# Mutating an antibody Fv against a DUF2171 domain

The target was a DUF2171 domain-containing protein from Deinococcus metalli.

Target sequence: MTMSSQIQEHMPVVCADGHNHGEVDRVDGNYIKLTKDDSGQHHWLPLSAVDHVDEHVHLNLNHSQVHEQWLSEDPHPEHRQ

Starting Fv, numbered sequentially along each chain: VH: EVQLVQSGAEVKKPGASVKVSCKASGYTFIGRYAHWVRQAPGQGLEWMGRIKLNNGDTNYAQKFQGRVTMTRDTSISTAYMELSRLRSDDTAVYYCARRALLYWGQGTLVTVSS VL: QSVLTQPPSVSEAPRQRVTISCSGSSSNIGSGLVHWYQQLPGKAPKLLIYYIDSRAAGVSDRFSGSKSGTSASLAISGLQSEDEADYYCAAYHRSSGRWVFGGGTKLTVL

Predicted structure:
Amino acid sequence: MTMSSQIQEHMPVVCADGHNHGEVDRVDGNYIKLTKDDSGQHHWLPLSAVDHVDEHVHLNLNHSQVHEQWLSEDPHPEHRQ
Amino acid sequence: EVQLVQSGAEVKKPGASVKVSCKASGYTFIGRYAHWVRQAPGQGLEWMGRIKLNNGDTNYAQKFQGRVTMTRDTSISTAYMELSRLRSDDTAVYYCARRALLYWGQGTLVTVSS
Amino acid sequence: QSVLTQPPSVSEAPRQRVTISCSGSSSNIGSGLVHWYQQLPGKAPKLLIYYIDSRAAGVSDRFSGSKSGTSASLAISGLQSEDEADYYCAAYHRSSGRWVFGGGTKLTVL
């Protein structure tokens, strides 16, 4: 079973230092789309940012690195609209 | 909204077994875990173990290895915890919990007395 | 004995601030996830704070959580009589995939 097949909608996403960064909205190619944050924005993290998966999606990035590296626009422009 | 509804209180004799059920209503998500936590009267919370609902994989606290069995029936959104060879110090309220202990059932009192 | 250490009791006057500590190790709090629960007398535990500092739905902003190294803290400001309860921390032990609870702290509002 691949790591991406273990990542499912609604799973909590947590960074390396234990802070929550929303939930999985969907896996989209080589990215995880996160649920909307407080500002109503979705964010995307590459699957390479995933350290391991259990009840959570555990990121290999700390809190600051998540905010530095996540995308605020869909990395696949053809999916927009 | 997710609600976890547990089976009713039980009175058991030492040496018997008890099986507590926990039914989820609302959304059911594949890959979810069900956890069991107990609390003896006047005591703190004690994690017993968890079961992965999609495949039945279990992870039990060492204290309960050999006495606890956790199962599930995904067709009715229900998880089960069975504790065997009961003794008086197993008297406790048994809680089920989901999503990394974020959602809890109402608790089930199990009384073990001679 | 609990793997996570909490003070057995704390007390403070109304409207004041109290902090409840939860001391663990690098293998649980230091590398894991921390939740806090409130348990009123005769009631089931209620989630207050999850994943260190996220506030559960309906929980007052008087409650806050933090973590430093191998210790986590729950802070309650503007104490009210209804805050009298037992408070428990829980931490995830990533290498074993198991949860552990602190022994609980009884809060009294004098």

All structures and effects on binding described here came from a prediction model, not from laboratory measurements.

## Mutant 1

H:F29A + H:G31A ranked about level with the starting design, which remained the reference, or best design so far. (H: and L: mark the heavy and light chains; unprefixed residues are the target's.) In CDR-H1, H:F29 had rested against H10, whereas neither alanine kept up a contact. H:Y27 and H:I30 met H10 instead, suggesting that neighbors could replace the lost ring.

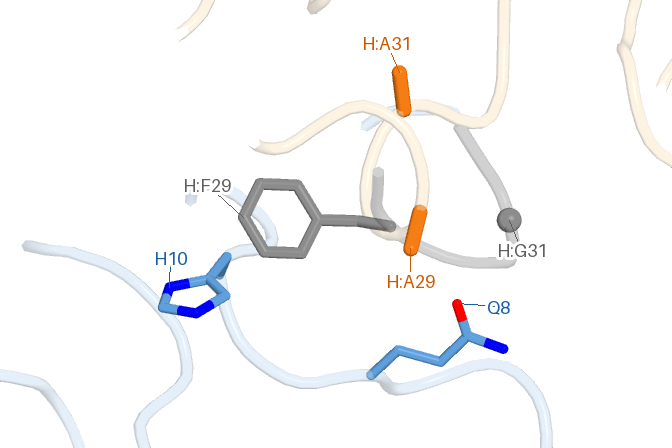
H:F29A + H:G31A near Q8 and H10, with old side chains in gray, new ones in orange and target residues in blue. These views use one predicted model apiece and draw its polar contacts as dashes; some don't hold up in repeat predictions, and the text doesn't count them.

## Mutant 2

H:Y33F + L:I52Y was predicted to impair binding and was set aside. H:F33 still lay against D54 and E55. In CDR-L2, L:Y52 kept the isoleucine's contact with G18 and H19 and added a hydrogen bond to H19, but L:D53 lost its own bond to that histidine and L:L33 left H56. Despite new contacts elsewhere, the larger ring may have unsettled its neighbors, though the missing H:Y33 hydroxyl could also have mattered.

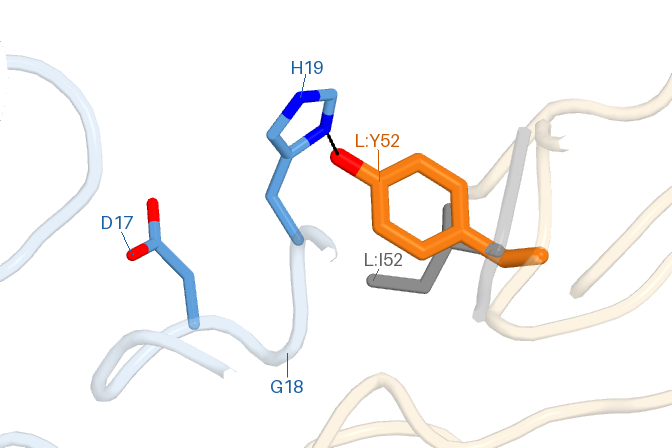
L:I52Y beside D17, G18 and H19.

## Mutant 3

H:I30T + H:Y33K ranked far worse than the reference, and the complex could not be modelled reliably. H:I30 had made no lasting contact, while H:Y33 had covered D54 and E55. Lysine might seem a natural partner for these acids, but a flexible, charged chain probably made a poor substitute for a broad ring.

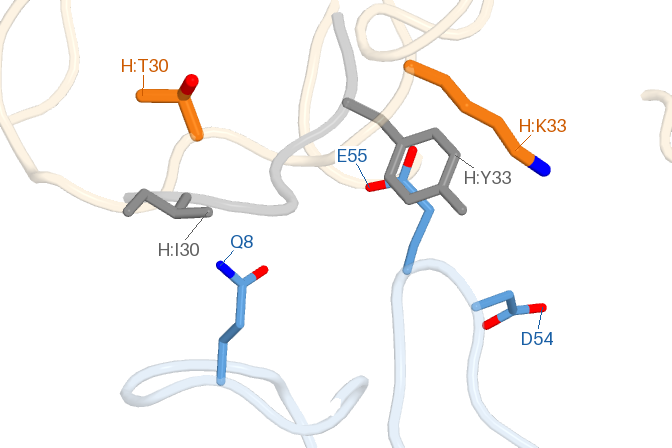
H:Y33K + H:I30T with Q8, D54 and E55.

## Mutant 4

H:R32M + L:D53Y was computed to be strongly unfavorable. H:R32 had no persistent partner in the reference, and L:D53 had hydrogen-bonded to H19. The mutations removed a charge from each chain and added bulk to CDR-L2, but without a dependable model of the complex, the cause remained unclear.

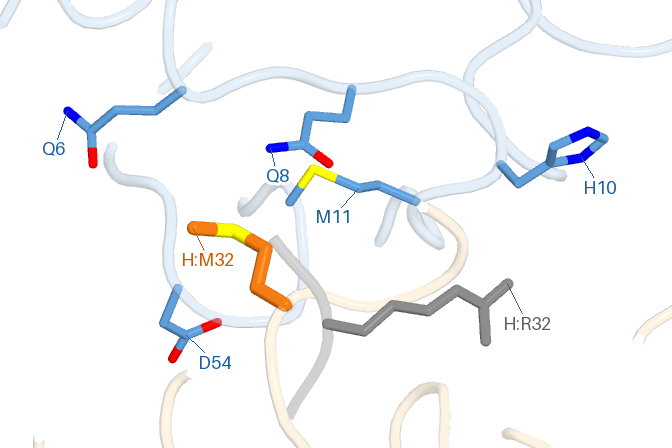
H:R32M near Q8, H10, M11 and D54.

## Mutant 5

H:F29M + L:Y51R + L:D53S was expected to reduce affinity sharply, and its placement on the target was uncertain. Besides altering the contacts with H10 and H19, it removed L:Y51, which had spanned P12, V14, N20 and H56 and hydrogen-bonded to H56. That partly nonpolar patch plausibly suited a flat ring better than a charged arginine.

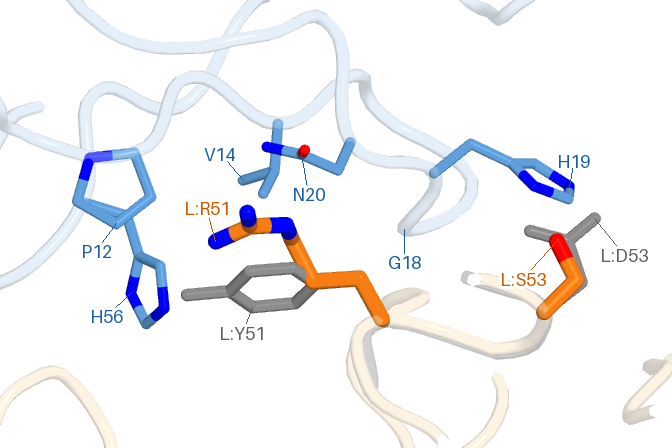
L:Y51R + L:D53S overlaid on the reference pose, with P12, V14, H19, N20 and H56.

## Mutant 6

H:G31D + L:L33G + L:Y92D ranked much worse, with no trustworthy binding mode. H:G31 had not engaged the target, but L:L33 in CDR-L1 had nestled against V14, G18 and H56, and L:Y92 in CDR-L3 had hydrogen-bonded to D54. Glycine would leave a hydrophobic gap, and aspartate would bring a like charge toward D54. Either could have contributed.

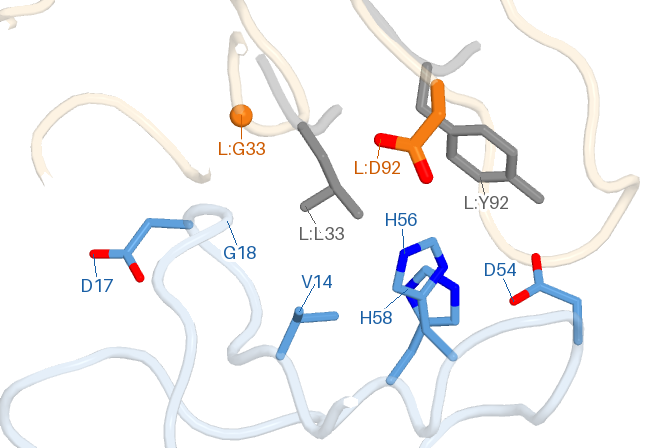
L:L33G + L:Y92D overlaid on the reference pose, with V14, G18, D54 and H56.

## Mutant 7

For H:G31F + H:Y33R, the computed effect was unfavorable, and the position of the Fv was unresolved. Phenylalanine added bulk where glycine had made no regular contact. Arginine, like lysine before it, replaced the ring against D54 and E55, again suggesting that charge complementarity was not enough there.

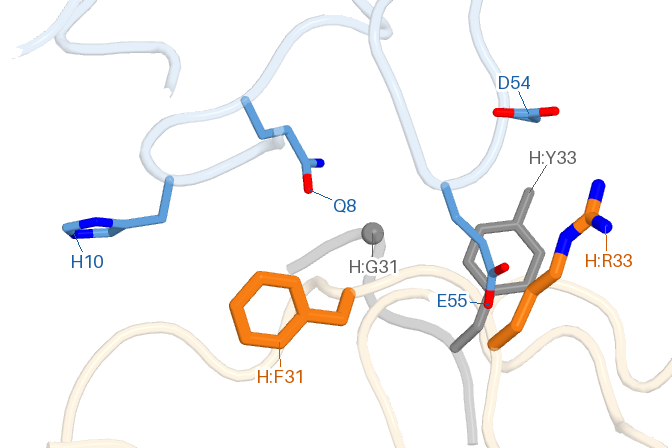
H:Y33R + H:G31F with Q8, H10, D54 and E55.

## Mutant 8

H:F29L + L:I52G was predicted to impair binding. Leucine preserved the contact with H10, but glycine gave up the isoleucine's hold on G18 and H19, and the bond from L:D53 to H19 disappeared. L:R94 gained a salt bridge to D51, yet the lost packing in CDR-L2 seemed the likelier influence.

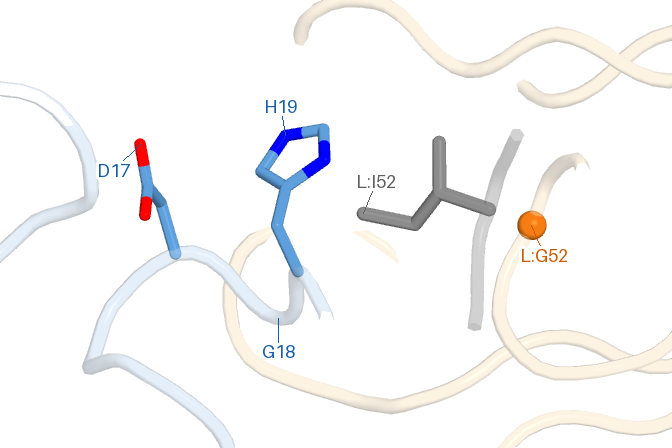
L:I52G beside D17, G18 and H19.

## Mutant 9

H:R99T + H:A100Y, both in CDR-H3, ranked far below the reference and yielded no credible complex. H:R99 had formed a salt bridge with E23 and a hydrogen bond to the H10 backbone. H:A100 had fitted against E55 and H56, bonding to E55 through its own backbone. Threonine could not replace the salt bridge, and tyrosine may have been too large for the alanine's site.

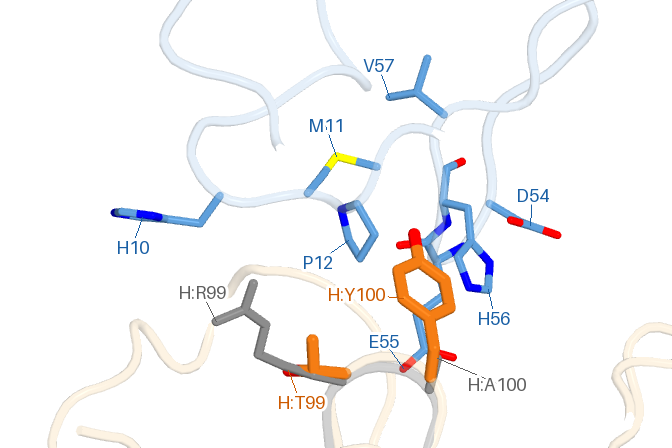
H:A100Y + H:R99T overlaid on the reference pose, with H10, P12, E55 and H56.

## Mutant 10

H:I30F + H:L102Q was predicted to improve binding and became the reference. Neither the old nor the new residue at H:30 held on to the target. In CDR-H3, H:Q102 just grazed P12, where leucine had made no consistent contact. The clearest gain lay elsewhere, as H:R32 now leaned against Q8 and hydrogen-bonded to it. The benefit may therefore have been indirect, and it could not be assigned to either mutation.

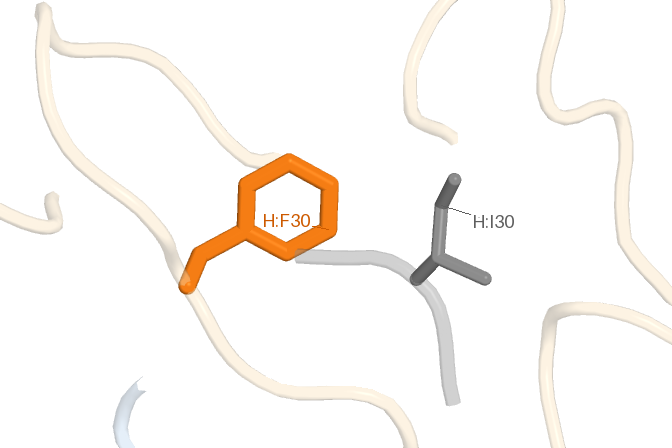
H:I30F with the old binder overlaid on the new pose and no target residue close enough to be drawn.

## Mutant 11

L:I52M + L:Y92N + L:R94Y was computed to be highly unfavorable, leaving the binding mode in doubt. In the new reference, L:I52 lay against G18 and H19, L:Y92 bonded to D54 and touched H58, and L:R94 contacted A16 and H58 while bonding to the backbone of C15 and A16. Shortening one CDR-L3 side chain and removing the other's guanidinium group probably disrupted this network.

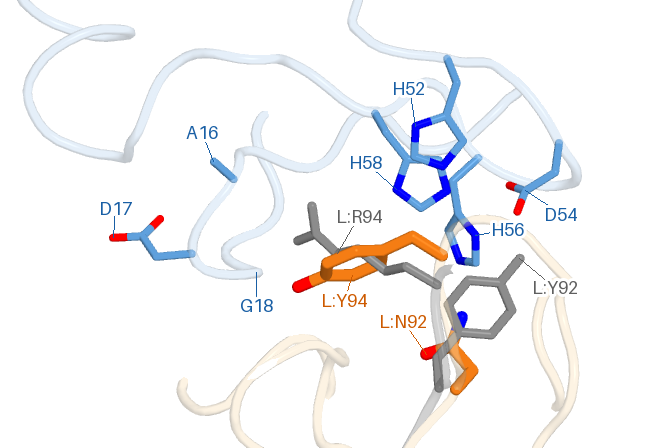
L:R94Y + L:Y92N overlaid on the reference pose, with A16, D54 and H58.

## Mutant 12

H:A100T + L:Y92H ranked worse and was not kept. Threonine retained the backbone bond to E55 and added packing against E55 and H56, which alanine no longer provided in this reference. Histidine, shorter than tyrosine, only brushed D54, H56 and H58 and lacked the hydrogen bond to D54. L:R94 also lost its bond to C15, so losses in CDR-L3 may have outweighed the gain in CDR-H3.

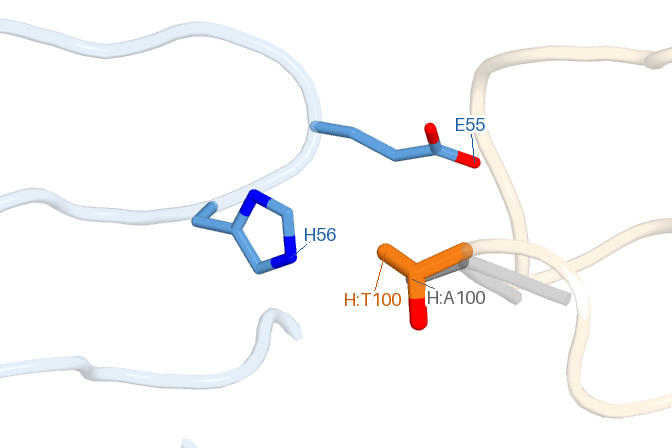
H:A100T beside E55 and H56.

## Mutant 13

H:R32T + H:A100N + L:Y51L was expected to reduce affinity greatly. H:N100 kept the backbone bond to E55 and hydrogen-bonded to H56, but H:T32 lost the arginine's bonds to Q8 and the E9 backbone. L:L51 reached only V14 and N20, abandoning P12 and H56. The L:D53 bond to H19 and the CDR-L3 packing against H58 also vanished. The shorter side chains at H:32 and L:51 apparently could not span their sites.

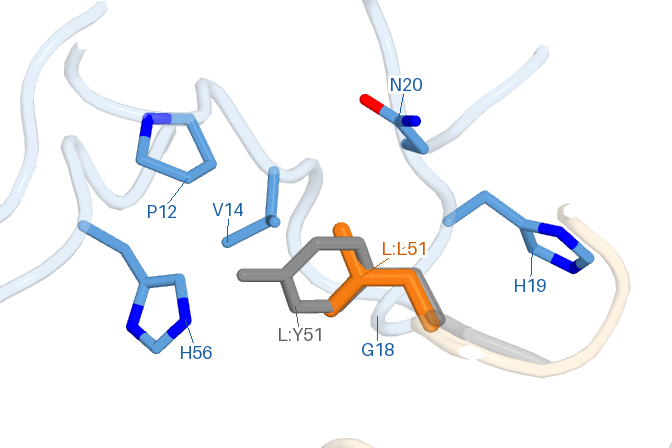
L:Y51L with P12, V14, N20 and H56.

## Mutant 14

L:S54N + L:Y92H left predicted binding essentially unchanged, and the reference stood. In CDR-L2, asparagine skimmed N20 much as serine had. L:H92 again lacked the bond to D54, and the bonds from L:D53 to H19 and L:R94 to A16 were lost. This time, however, L:R94 formed a salt bridge with D51 and engaged H52, which may have compensated.

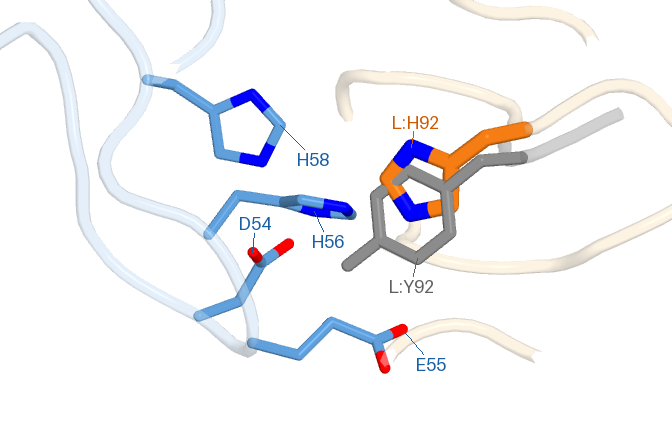
L:Y92H with D54, E55, H56 and H58.

## Mutant 15

H:Y33E + L:Y51T ranked far worse, and no convincing complex emerged. Glutamate introduced a negative charge where tyrosine had covered the acidic D54 and E55. Threonine was presumably too short to bridge P12, V14, N20 and H56. With both rings gone, their separate effects could not be judged.

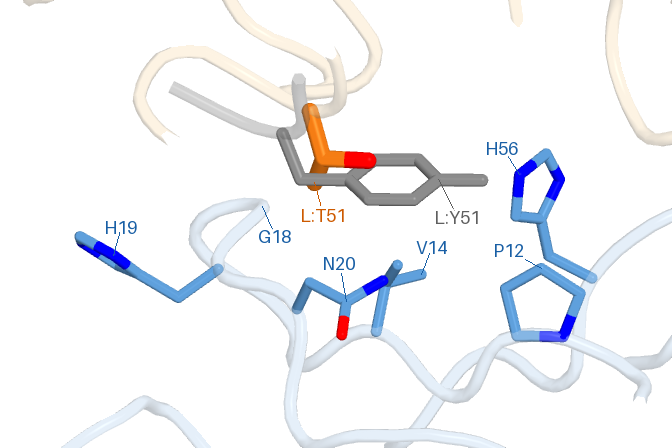
L:Y51T with P12, V14, N20 and H56.

## Mutant 16

H:Y33N + L:I52L was predicted to impair binding severely, with no well-defined pose. Asparagine offered much less surface than tyrosine to D54 and E55. Leucine kept the isoleucine's size but shifted its branch point beside G18 and H19. The lost ring was the more obvious suspect, although every mutant altered at L:52 had also ranked worse.

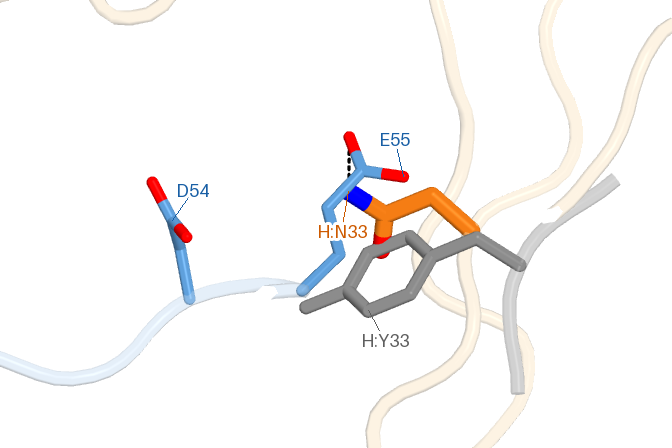
H:Y33N beside D54 and E55.

## Mutant 17

H:F30I + H:A100T + L:S54N was expected to enhance affinity and became the reference. The restored H:I30 stayed clear of the target, and L:N54 touched N20 only lightly. H:T100 kept the backbone bond to E55 and again fitted against E55 and H56, now with L:Y92 intact. This packing may have outweighed the loss of hydrogen bonds from H:R32 to Q8 and H:R99 to H10, though no mutant tested the threonine alone.

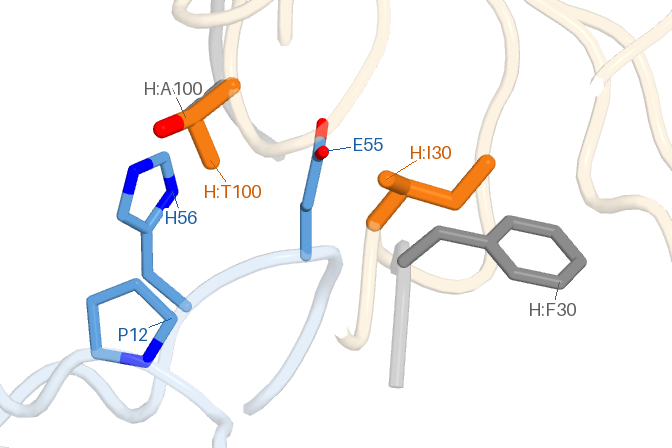
H:A100T + H:F30I with P12, E55 and H56.

## Mutant 18

H:Y33W + L:G32S + L:Y92R ranked far worse and could not be placed on the target with any certainty. Tryptophan enlarged the ring against D54 and E55, serine added a side chain where glycine had just reached D17 and G18, and arginine replaced the tyrosine that met D54 and H58. Crowding was a possible, unconfirmed explanation.

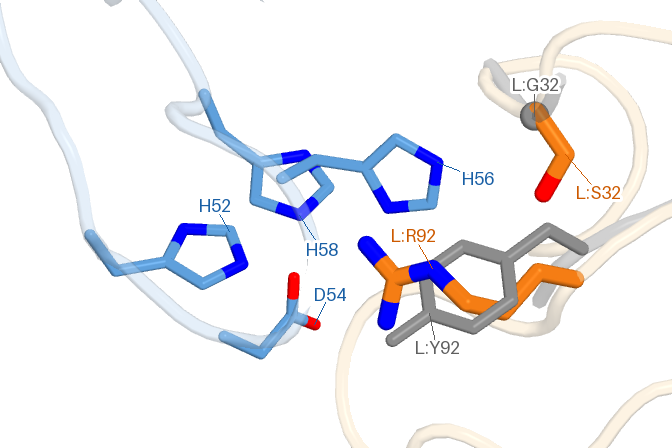
L:Y92R + L:G32S overlaid on the reference pose, with H52, D54, H56 and H58.

## The final design and the target's preferences

Mutant 17 was the best overall. It carried H:A100T, H:L102Q and L:S54N, ranked far better than the starting design and had a confidently predicted interface.

Final Fv: VH: EVQLVQSGAEVKKPGASVKVSCKASGYTFIGRYAHWVRQAPGQGLEWMGRIKLNNGDTNYAQKFQGRVTMTRDTSISTAYMELSRLRSDDTAVYYCARRTLQYWGQGTLVTVSS VL: QSVLTQPPSVSEAPRQRVTISCSGSSSNIGSGLVHWYQQLPGKAPKLLIYYIDNRAAGVSDRFSGSKSGTSASLAISGLQSEDEADYYCAAYHRSSGRWVFGGGTKLTVL

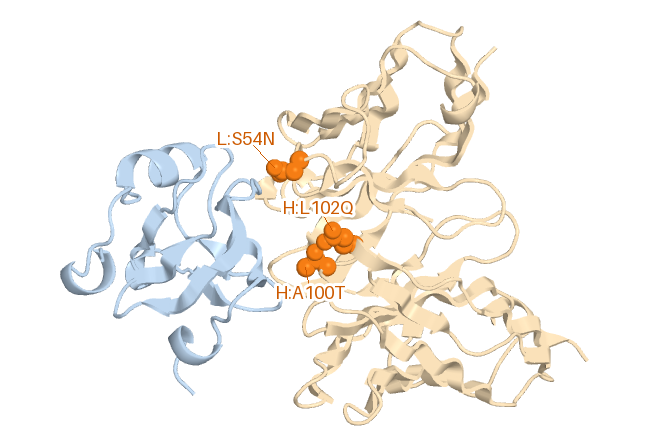
The final complex, with the target in pale blue, the binder in pale orange and side chains that differ from the start as orange spheres.

Because mutations always came in groups, the preferences at single positions remained inferences. The predictions favored tyrosine at H:33, against D54 and E55, and at L:51, across P12, V14, N20 and H56. Beside these rings they favored aliphatic packing, with L:L33 against V14, G18 and H56 and L:I52 against G18 and H19. At H:100, a compact threonine suited E55 and H56, while H:29, next to H10, appeared more tolerant.

Polar contacts completed the modelled interface. Long arginine side chains reached E23 from H:99, Q8 and the E9 backbone from H:32, and C15, A16 and H58 from L:94. H:H35 hydrogen-bonded to E55, and the framework residue L:K67 to the D17 backbone, although neither was varied. L:Y92 bonded to D54, and histidine there at best broke even.

The predictions argued against exchanging the tyrosines for charged or small side chains, even positive ones facing the target's acids. They also disfavored mutants that cut the aliphatic residues back to glycine, shortened the arginines or put bulkier rings at H:33, H:100 or L:52. What they favored was a preserved aromatic and aliphatic core with modest changes around it.